Changes to an antibody Fv modelled against an Exiguobacterium YslB family protein

The target is a YslB family protein from Exiguobacterium, possibly a single domain of it: MSQPTFAIELLRDYVLTDLLGDDYAQVIYWSGKRVARKFPIMTNDELSAFFIEAGWGQLTLLKEKGNKFLFELVPPPSTQEKATGYHQLEAGFLAEQIAGRFQCVAEATPM

The starting Fv, numbered sequentially along each chain: VH: EVQLQQSGAELVRPGASVKLSCTASGFTFSLYIVHWVKQRPEQGLEWIGRINAYNGDTRYAPKFQDKATITADTSSNTAYLQLSSLTSEDTAVYYCTRPEISPDTYKEYWGQGTTLTVSS VL: DIQMTQTTSSLSASLGDRVTISCRASQDIKNTLNWYQQKPDGTVKLLIYYTSRLTSGVPSRFSGSGSGTDYSLTISNLEQEDIATYFCQQVYSSPWTFGGGTKVEIK

Structure prediction before any mutation:
């Protein structure tokens, strides 16, 4: 479902960045983990569908080796040029979904 | 009210093809992922495959790779299961299922089932 | 493919009994295990996801437990409406295989 781009941009880009200041990347990463705990997801297919529905872009699992997962996120055009810390929300969400699925502690590093 | 409404019972001949449908309504935080499941008498449930309706991507259990084709029409909220080269082994009840994202819980809805009978 | 085994195909119990249904996976499935109820009329519902989490609307007399390869579903106080066949399903690795089912009947 499409969402109003301006409303999302206003909240994520201007309100939250102003409110959180220098702590933005760290706090938004942790917030992503909390959102993940709120919305249980069972499979990678459901995870990628959630990303589309949330307006976070197209998520693809590229590789799974042992206890490491490599995902590619292709963000919507409106967010592709955002600062590195912008997508920490998505990173925290993804980390917590993997942690819950495998009942372990997980951390994600956007590149 | 969330519903998955499946098409009616089918009686078909061996060698023919059939296309079953599953139409969704009432979903809110829904994921457009539809699974198909087969159940024969005295046998368990068998996962056939699924479609991600957002991009059309499909996956099938190996047993059904050459038997089943899953498609979707997002404009009508309908998914389809096509079964080809029918044999008596395809006589079964077929279910569609779809997840719904909800805060603090995971939901999965099942259609009422479609009975397929393959008989000469 | 991961095989899911429910060794008990049918069991009989009295109303009010505690009933436990077992499910074993052929390999570790990391608790990615669902339980389904199929009523005699064919209606199928998800009861429990992720081994132990009840989906909304499911009575608290249902519970799930397990880890690794061994899982169970427990009905703490069997009621008439619980007469059904119960299936486990792993969603760890495609294909998402089901157990053979356990039919619960009243004595």
């Amino acid at each position: 479902m499409s969402q109003p781009t301006f409303a999302i941009e206003l909240l994520r880009d201007y309100v939250l960045t102003d409110l959180l200041g220098d702590d933005y990347a760290q706090v938004i990463y942790w917030s992503g983990k909390r959102v993940a705990r709120k919305f249980p997801i069972m499979t990678n297919d459901e995870l990628s569908a959630f990303f589309i529905e949330a307006g976070w872009g197209q998520l693809t699992l590229l590789k799974e080796k042992g206890n490491k997962f490599l995902f590619e996120l292709v963000p919507p055009p409106s967010t592709q040029e955002k600062a590195t810390g912008y997508h920490q929300l998505e990173a925290g969400f993804l980390a917590e979904q993997i942690a819950g699925r495998f009942q372990c502690v997980a951390e994600a590093t956007p590149m | 009210e969330v519903q998955l409404q499946q098409s009616g019972a089918e009686l078909v001949r061996p060698g023919a093809s059939v296309k079953l449908s599953c139409t969704a309504s009432g979903f809110t935080f829904s994921l457009y992922i539809v699974h198909w499941v087969k159940q024969r008498p005295e046998q368990g449930l068998e996962w056939i495959g699924r479609i991600n309706a957002y991009n059309g991507d499909t996956r099938y259990a190996p047993k059904f790779q050459d038997k089943a084709t899953i498609t979707a029409d997002t404009s009508s909220n309908t998914a389809y299961l096509q079964l080809s080269s029918l044999t008596s082994e395809d006589t079964a009840v077929y279910y569609c299922t779809r997840p719904e994202i909800s805060p603090d819980t995971y939901k999965e809805y099942w259609g009422q089932g479609t009975t397929l009978t393959v008989s000469s | 493919d991961i095989q899911m085994t429910q060794t008990t195909s049918s069991l009989s119990a009295s109303l009010g009994d505690r009933v436990t249904i077992s499910c074993r996976a052929s390999q570790d499935i990391k608790n990615t295990l669902n339980w389904y109820q199929q009523k005699p009329d064919g209606t199928v519902k998800l009861l429990i996801y992720y081994t132990s989490r009840l989906t909304s609307g499911v009575p608290s007399r249902f519970s799930g437990s397990g880890s690794g390869t061994d899982y169970s579903l427990t009905i703490s106080n069997l009621e008439q409406e619980d007469i059904a066949t119960y299936f486990c399903q792993q969603v760890y690795s495609s294909p998402w295989t089901f157990g053979g089912g356990t039919k619960v009947e009243i004595k």

All structures and outcomes below reflect computational predictions of the interface, not laboratory measurements.

The first trial combines heavy-chain I33A+Y54R. I33, in CDR-H1, rests against D45, E46 and A49 of a target helix, while Y54, in CDR-H2, contacts target A49 and I52 and hydrogen-bonds to E53. In summary, the prediction for the pair is a large setback. The variant cannot be placed reliably on the target. Shrinking the isoleucine and replacing the ring probably strips nonpolar cover from the helix, although the two effects cannot be separated.

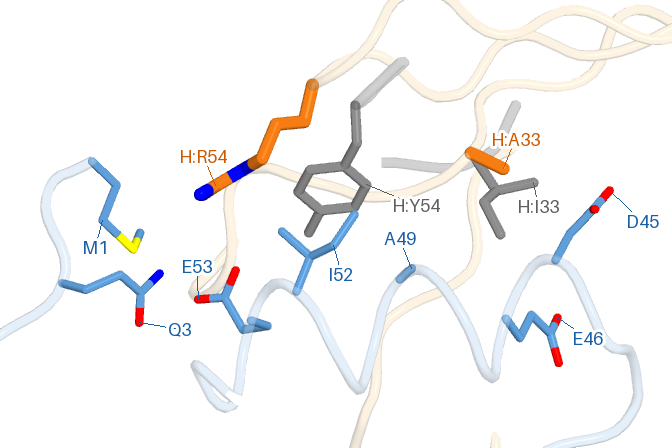
Heavy-chain I33A+Y54R with target residues including D45, E46, A49, I52 and E53, showing old side chains in gray, new ones in orange and the target's residues in blue. These views use one predicted model apiece and draw its polar contacts as dashes; the text goes by what most predictions agree on, which may be fewer bonds.

The next trial is heavy-chain S30T, in CDR-H1, where the serine only grazes target E53. As far as predicted binding goes, S30T is neutral. Threonine is equally peripheral, so its extra methyl group seems to have little to do. Nearby, heavy-chain I101 gains contact with target E53, heavy-chain R50 fits less closely against target D45, and heavy-chain E108 approaches the like-charged target E46.

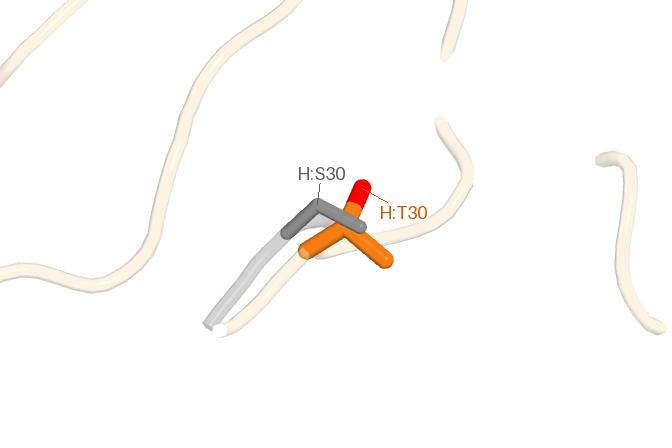
Heavy-chain S30T, with no target residue near enough to be drawn.

Light-chain Y92N replaces a CDR-L3 tyrosine that lies against target F102. When it is introduced into the running best, predicted binding is essentially unchanged. Asparagine makes no lasting contact with the target, which suggests that this aromatic pairing is dispensable.

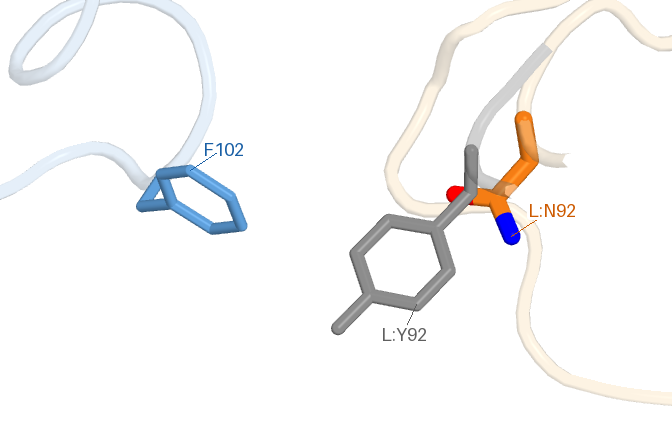
Light-chain Y92N beside target F102.

Heavy-chain I33H changes only the isoleucine that meets target D45, E46 and A49. For this binder, I33H is predicted to hinder binding severely. No dependable bound arrangement emerges. Although histidine could in principle hydrogen-bond to the acidic residues, its flat, polar ring probably fits poorly where an aliphatic side chain meets the helix. The starting design remains the running best.

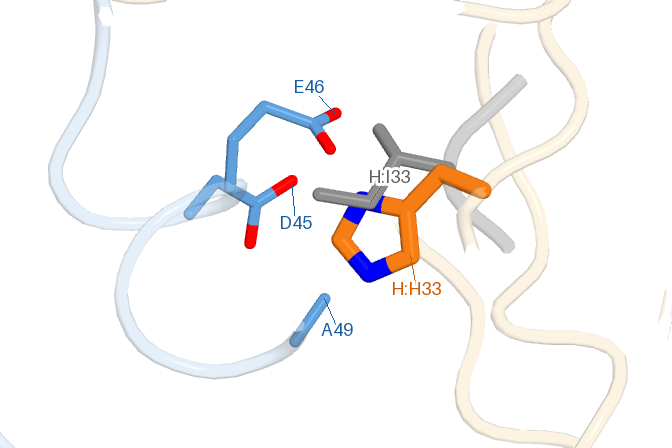
Heavy-chain I33H with target D45, E46 and A49.

The following trial pairs heavy-chain Y54G+Y106F. Y54 contacts target A49, I52 and E53, while Y106, in CDR-H3, lies along target P40 and M42 and hydrogen-bonds to E46. The model output is greatly impaired binding. The position of the Fv becomes uncertain. Glycine removes one side chain entirely and phenylalanine lacks the hydroxyl of the other, so neither can make the original hydrogen bond to a target glutamate. Either loss could be responsible.

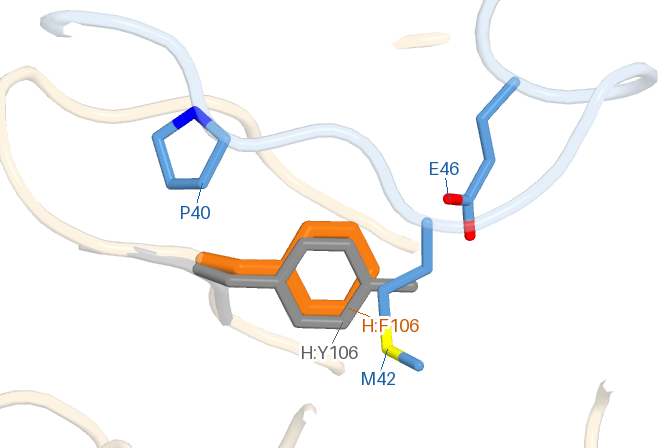
Heavy-chain Y106F with target P40, M42 and E46.

Light-chain V91Q alters a CDR-L3 valine in faint contact with target M42 and T43. The predicted result, in summary, is a neutral change. Glutamine approaches the same residues just as loosely, apparently finding no partner for its amide. Light-chain Y50 loses its hydrogen bond to the target G100 backbone and light-chain W96 leaves target T43, at no evident cost.

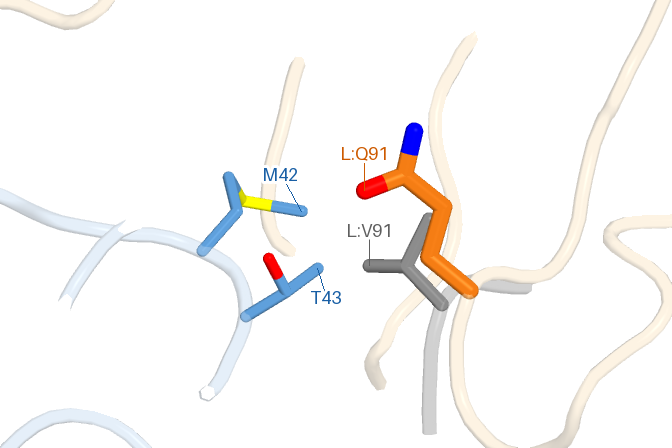
Light-chain V91Q near target M42 and T43.

Heavy-chain T105M+Y106N changes adjacent CDR-H3 residues. T105 skims target P40, and Y106 engages target P40, M42 and E46. As far as binding goes, the pair is predicted to be strongly detrimental. The modelling yields no trustworthy complex. Asparagine is probably too short and polar to cover the proline and methionine while reaching E46, though the bulkier residue at heavy-chain 105 may also interfere.

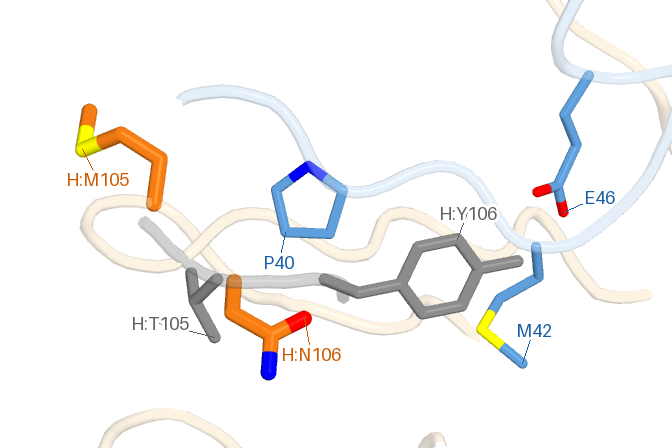
Heavy-chain T105M+Y106N, overlaid on the earlier design's pose, with target P40, M42 and E46.

Heavy-chain R59I replaces a CDR-H2 arginine that only just reaches target D45. With this change in the running best, still the starting design, computed binding stays about the same. Isoleucine has no consistent target contact. The lost charge probably matters little because heavy-chain R50 supplies the salt bridge to D45.

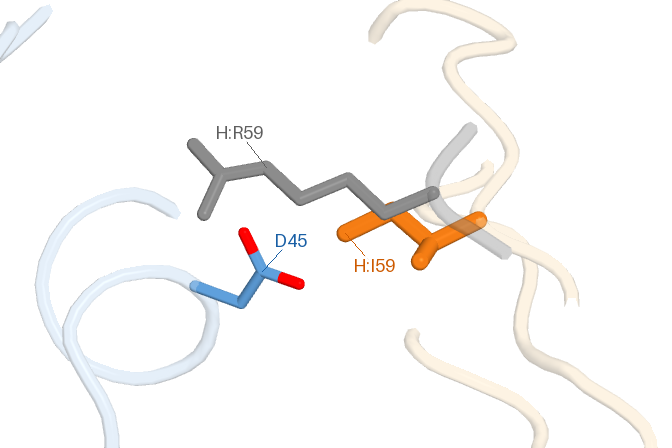
Heavy-chain R59I near target D45.

Light-chain Y50N acts on a CDR-L2 tyrosine that contacts target M42, G100 and R101 and hydrogen-bonds to the backbone of G100 and R101. For this binder, Y50N is predicted to help binding, and it is carried forward. Asparagine keeps the hydrogen bond to G100 but gives up the M42 contact and the bond to R101. Light-chain T32 now meets target F102, while light-chain W96 leaves target T43. A compact amide may let the light chain settle better against this helix end while still satisfying its backbone.

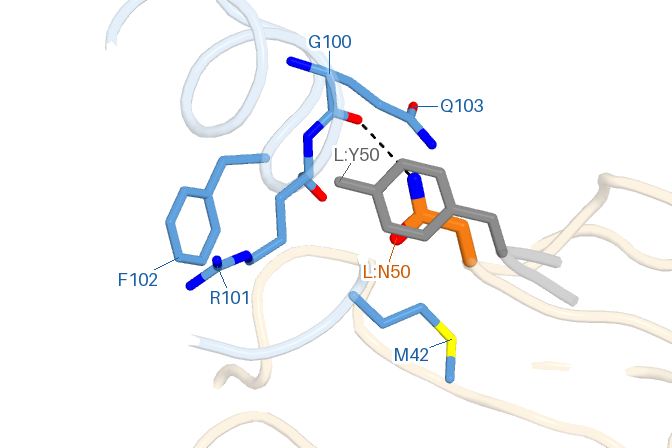
Light-chain Y50N with target M42, G100, R101, F102 and Q103.

Light-chain N31F changes a CDR-L1 asparagine that sits against target Q103. The model output for N31F is improved binding, and it joins Y50N in the running best. Phenylalanine retains the Q103 contact and also reaches target F102, while light-chain R53 gains a hydrogen bond to the target G100 backbone. The ring plausibly buries nonpolar surface on F102 that the small amide could not cover.

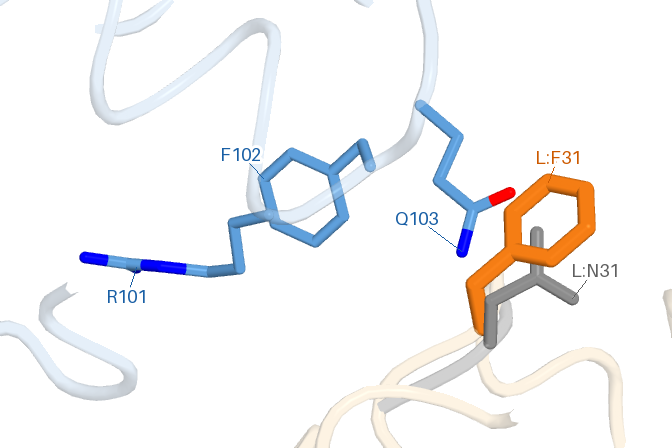
Light-chain N31F with target R101, F102 and Q103.

Heavy-chain S102G+D104N modifies CDR-H3. S102 brushes target K38, F39 and P40, while D104 meets K38 through both a salt bridge and a backbone-to-backbone hydrogen bond. The prediction amounts to a neutral change. N104 keeps only the backbone bond, and G102 stays loosely near K38 and F39. Heavy-chain P103 loses target F39, and light-chain R53 loses its bond to target G100. The salt bridge appears expendable, perhaps because water competes for the charges.

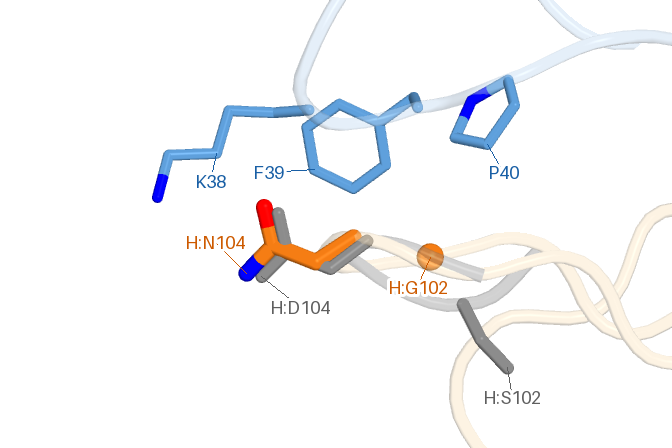
Heavy-chain S102G+D104N with target K38, F39 and P40.

The next trial combines heavy-chain S30E+light-chain Y92F. The serine is marginally in touch with target E53, and the tyrosine contacts target F102. In terms of predicted binding, the combination is neutral. E30 does not settle on the target, while F92 preserves the F102 contact. In the light chain, F31 loses target F102, N50 loses a contact with target R101, and R53 no longer bonds to target G100. As before, both changed positions seem permissive.

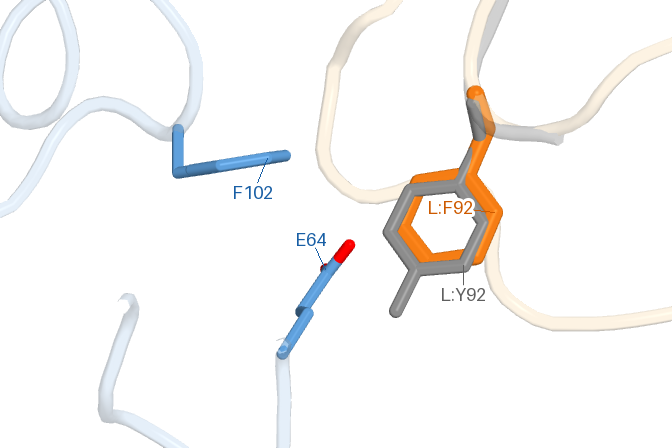
Light-chain Y92F with target E64 and F102.

Heavy-chain P103V replaces a CDR-H3 proline lying against target K38 and F39. When it enters the running best, modelled binding is essentially unaffected. Valine keeps the F39 contact but not the one with K38, and heavy-chain D104 also sits less snugly against that lysine. A small nonpolar side chain appears sufficient, without the rigidity of proline.

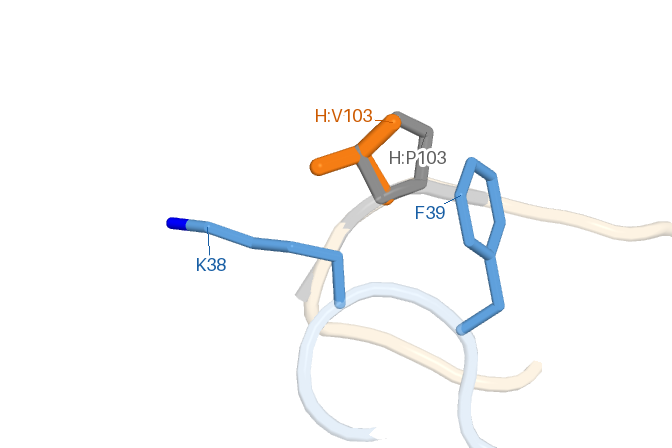
Heavy-chain P103V with target K38 and F39.

Heavy-chain Y32K+N52M changes residues in CDR-H1 and CDR-H2, neither of which makes regular contact with the target. For this binder, the pair is predicted to help binding, and both changes are carried forward. M52 now lies against target D45, and K32 lightly contacts target E53. Methionine may extend the cover over the helix, and lysine may complement its negative charge, but neither is tested alone.

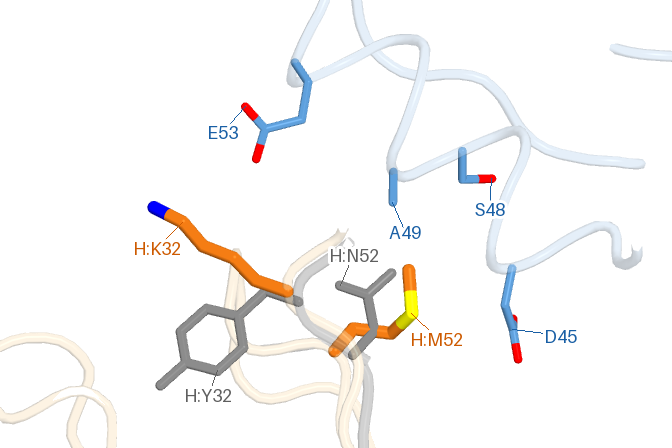
Heavy-chain Y32K+N52M with target D45, S48, A49 and E53.

Heavy-chain I33L returns to the isoleucine facing target D45, E46 and A49. The model output is unaltered binding, and the change is not kept. Leucine holds D45 and E46 but loses A49. Heavy-chain M52 extends to target S48 and A49, and heavy-chain K32 forms a salt bridge with target E53, while heavy-chain Y54 loses both A49 and E53. These shifts may offset each other. The contrast with histidine suggests that an aliphatic side chain of this size matters more than its exact branching.

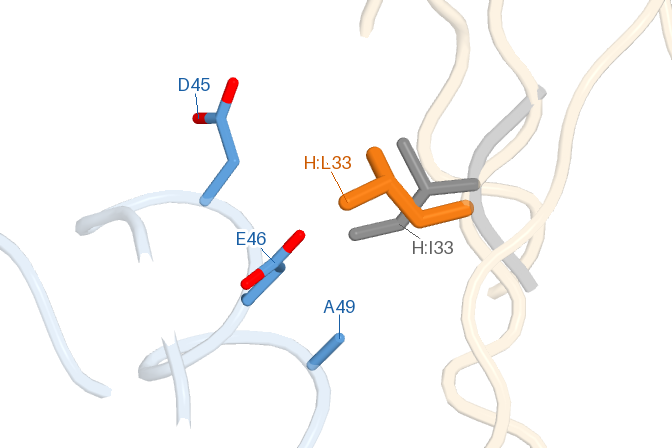
Heavy-chain I33L with target D45, E46 and A49.

The best design overall carries heavy-chain Y32K+N52M and light-chain N31F+Y50N. Its interface is modelled with confidence, and its predicted binding is far better than that of the starting design.

Its sequence is: VH: EVQLQQSGAELVRPGASVKLSCTASGFTFSLKIVHWVKQRPEQGLEWIGRIMAYNGDTRYAPKFQDKATITADTSSNTAYLQLSSLTSEDTAVYYCTRPEISPDTYKEYWGQGTTLTVSS VL: DIQMTQTTSSLSASLGDRVTISCRASQDIKFTLNWYQQKPDGTVKLLIYNTSRLTSGVPSRFSGSGSGTDYSLTISNLEQEDIATYFCQQVYSSPWTFGGGTKVEIK

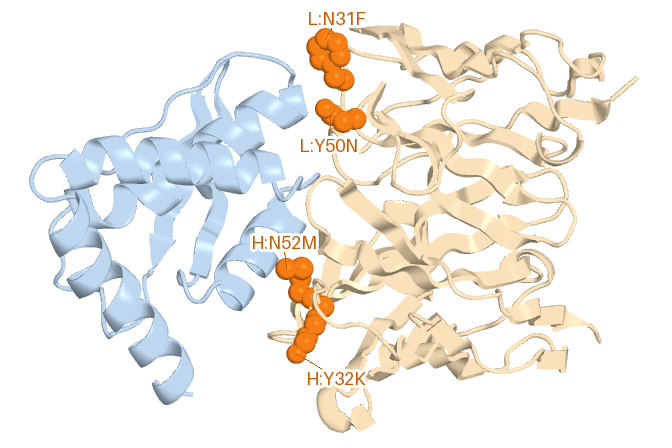
The final complex, with the target in pale blue, the binder in pale orange and the side chains that differ from the start as orange spheres.

The predictions favor a binder that covers the target helix from D45 to E53 with nonpolar side chains, supported by polar partners for its acidic residues. Heavy-chain 33 suits isoleucine or leucine, and histidine should be avoided. Heavy-chain Y54 and Y106 are best retained, since each combines ring contacts with a hydrogen bond to a target glutamate. Every variant replacing either fares far worse, though always with a second change. Heavy-chain K32 and M52 are favored as a pair. Heavy-chain R50 at target D45, and heavy-chain L31 and I101 near target F50, also belong to this interface but are untested.

At target G100 to Q103, the predictions favor a small hydrogen-bonding residue over tyrosine at light-chain 50, and an aromatic ring at light-chain 31 to meet F102. Heavy-chain 30, 59 and 102 to 104 and light-chain 91 and 92 tolerate the changes tried but show no predicted gain from them.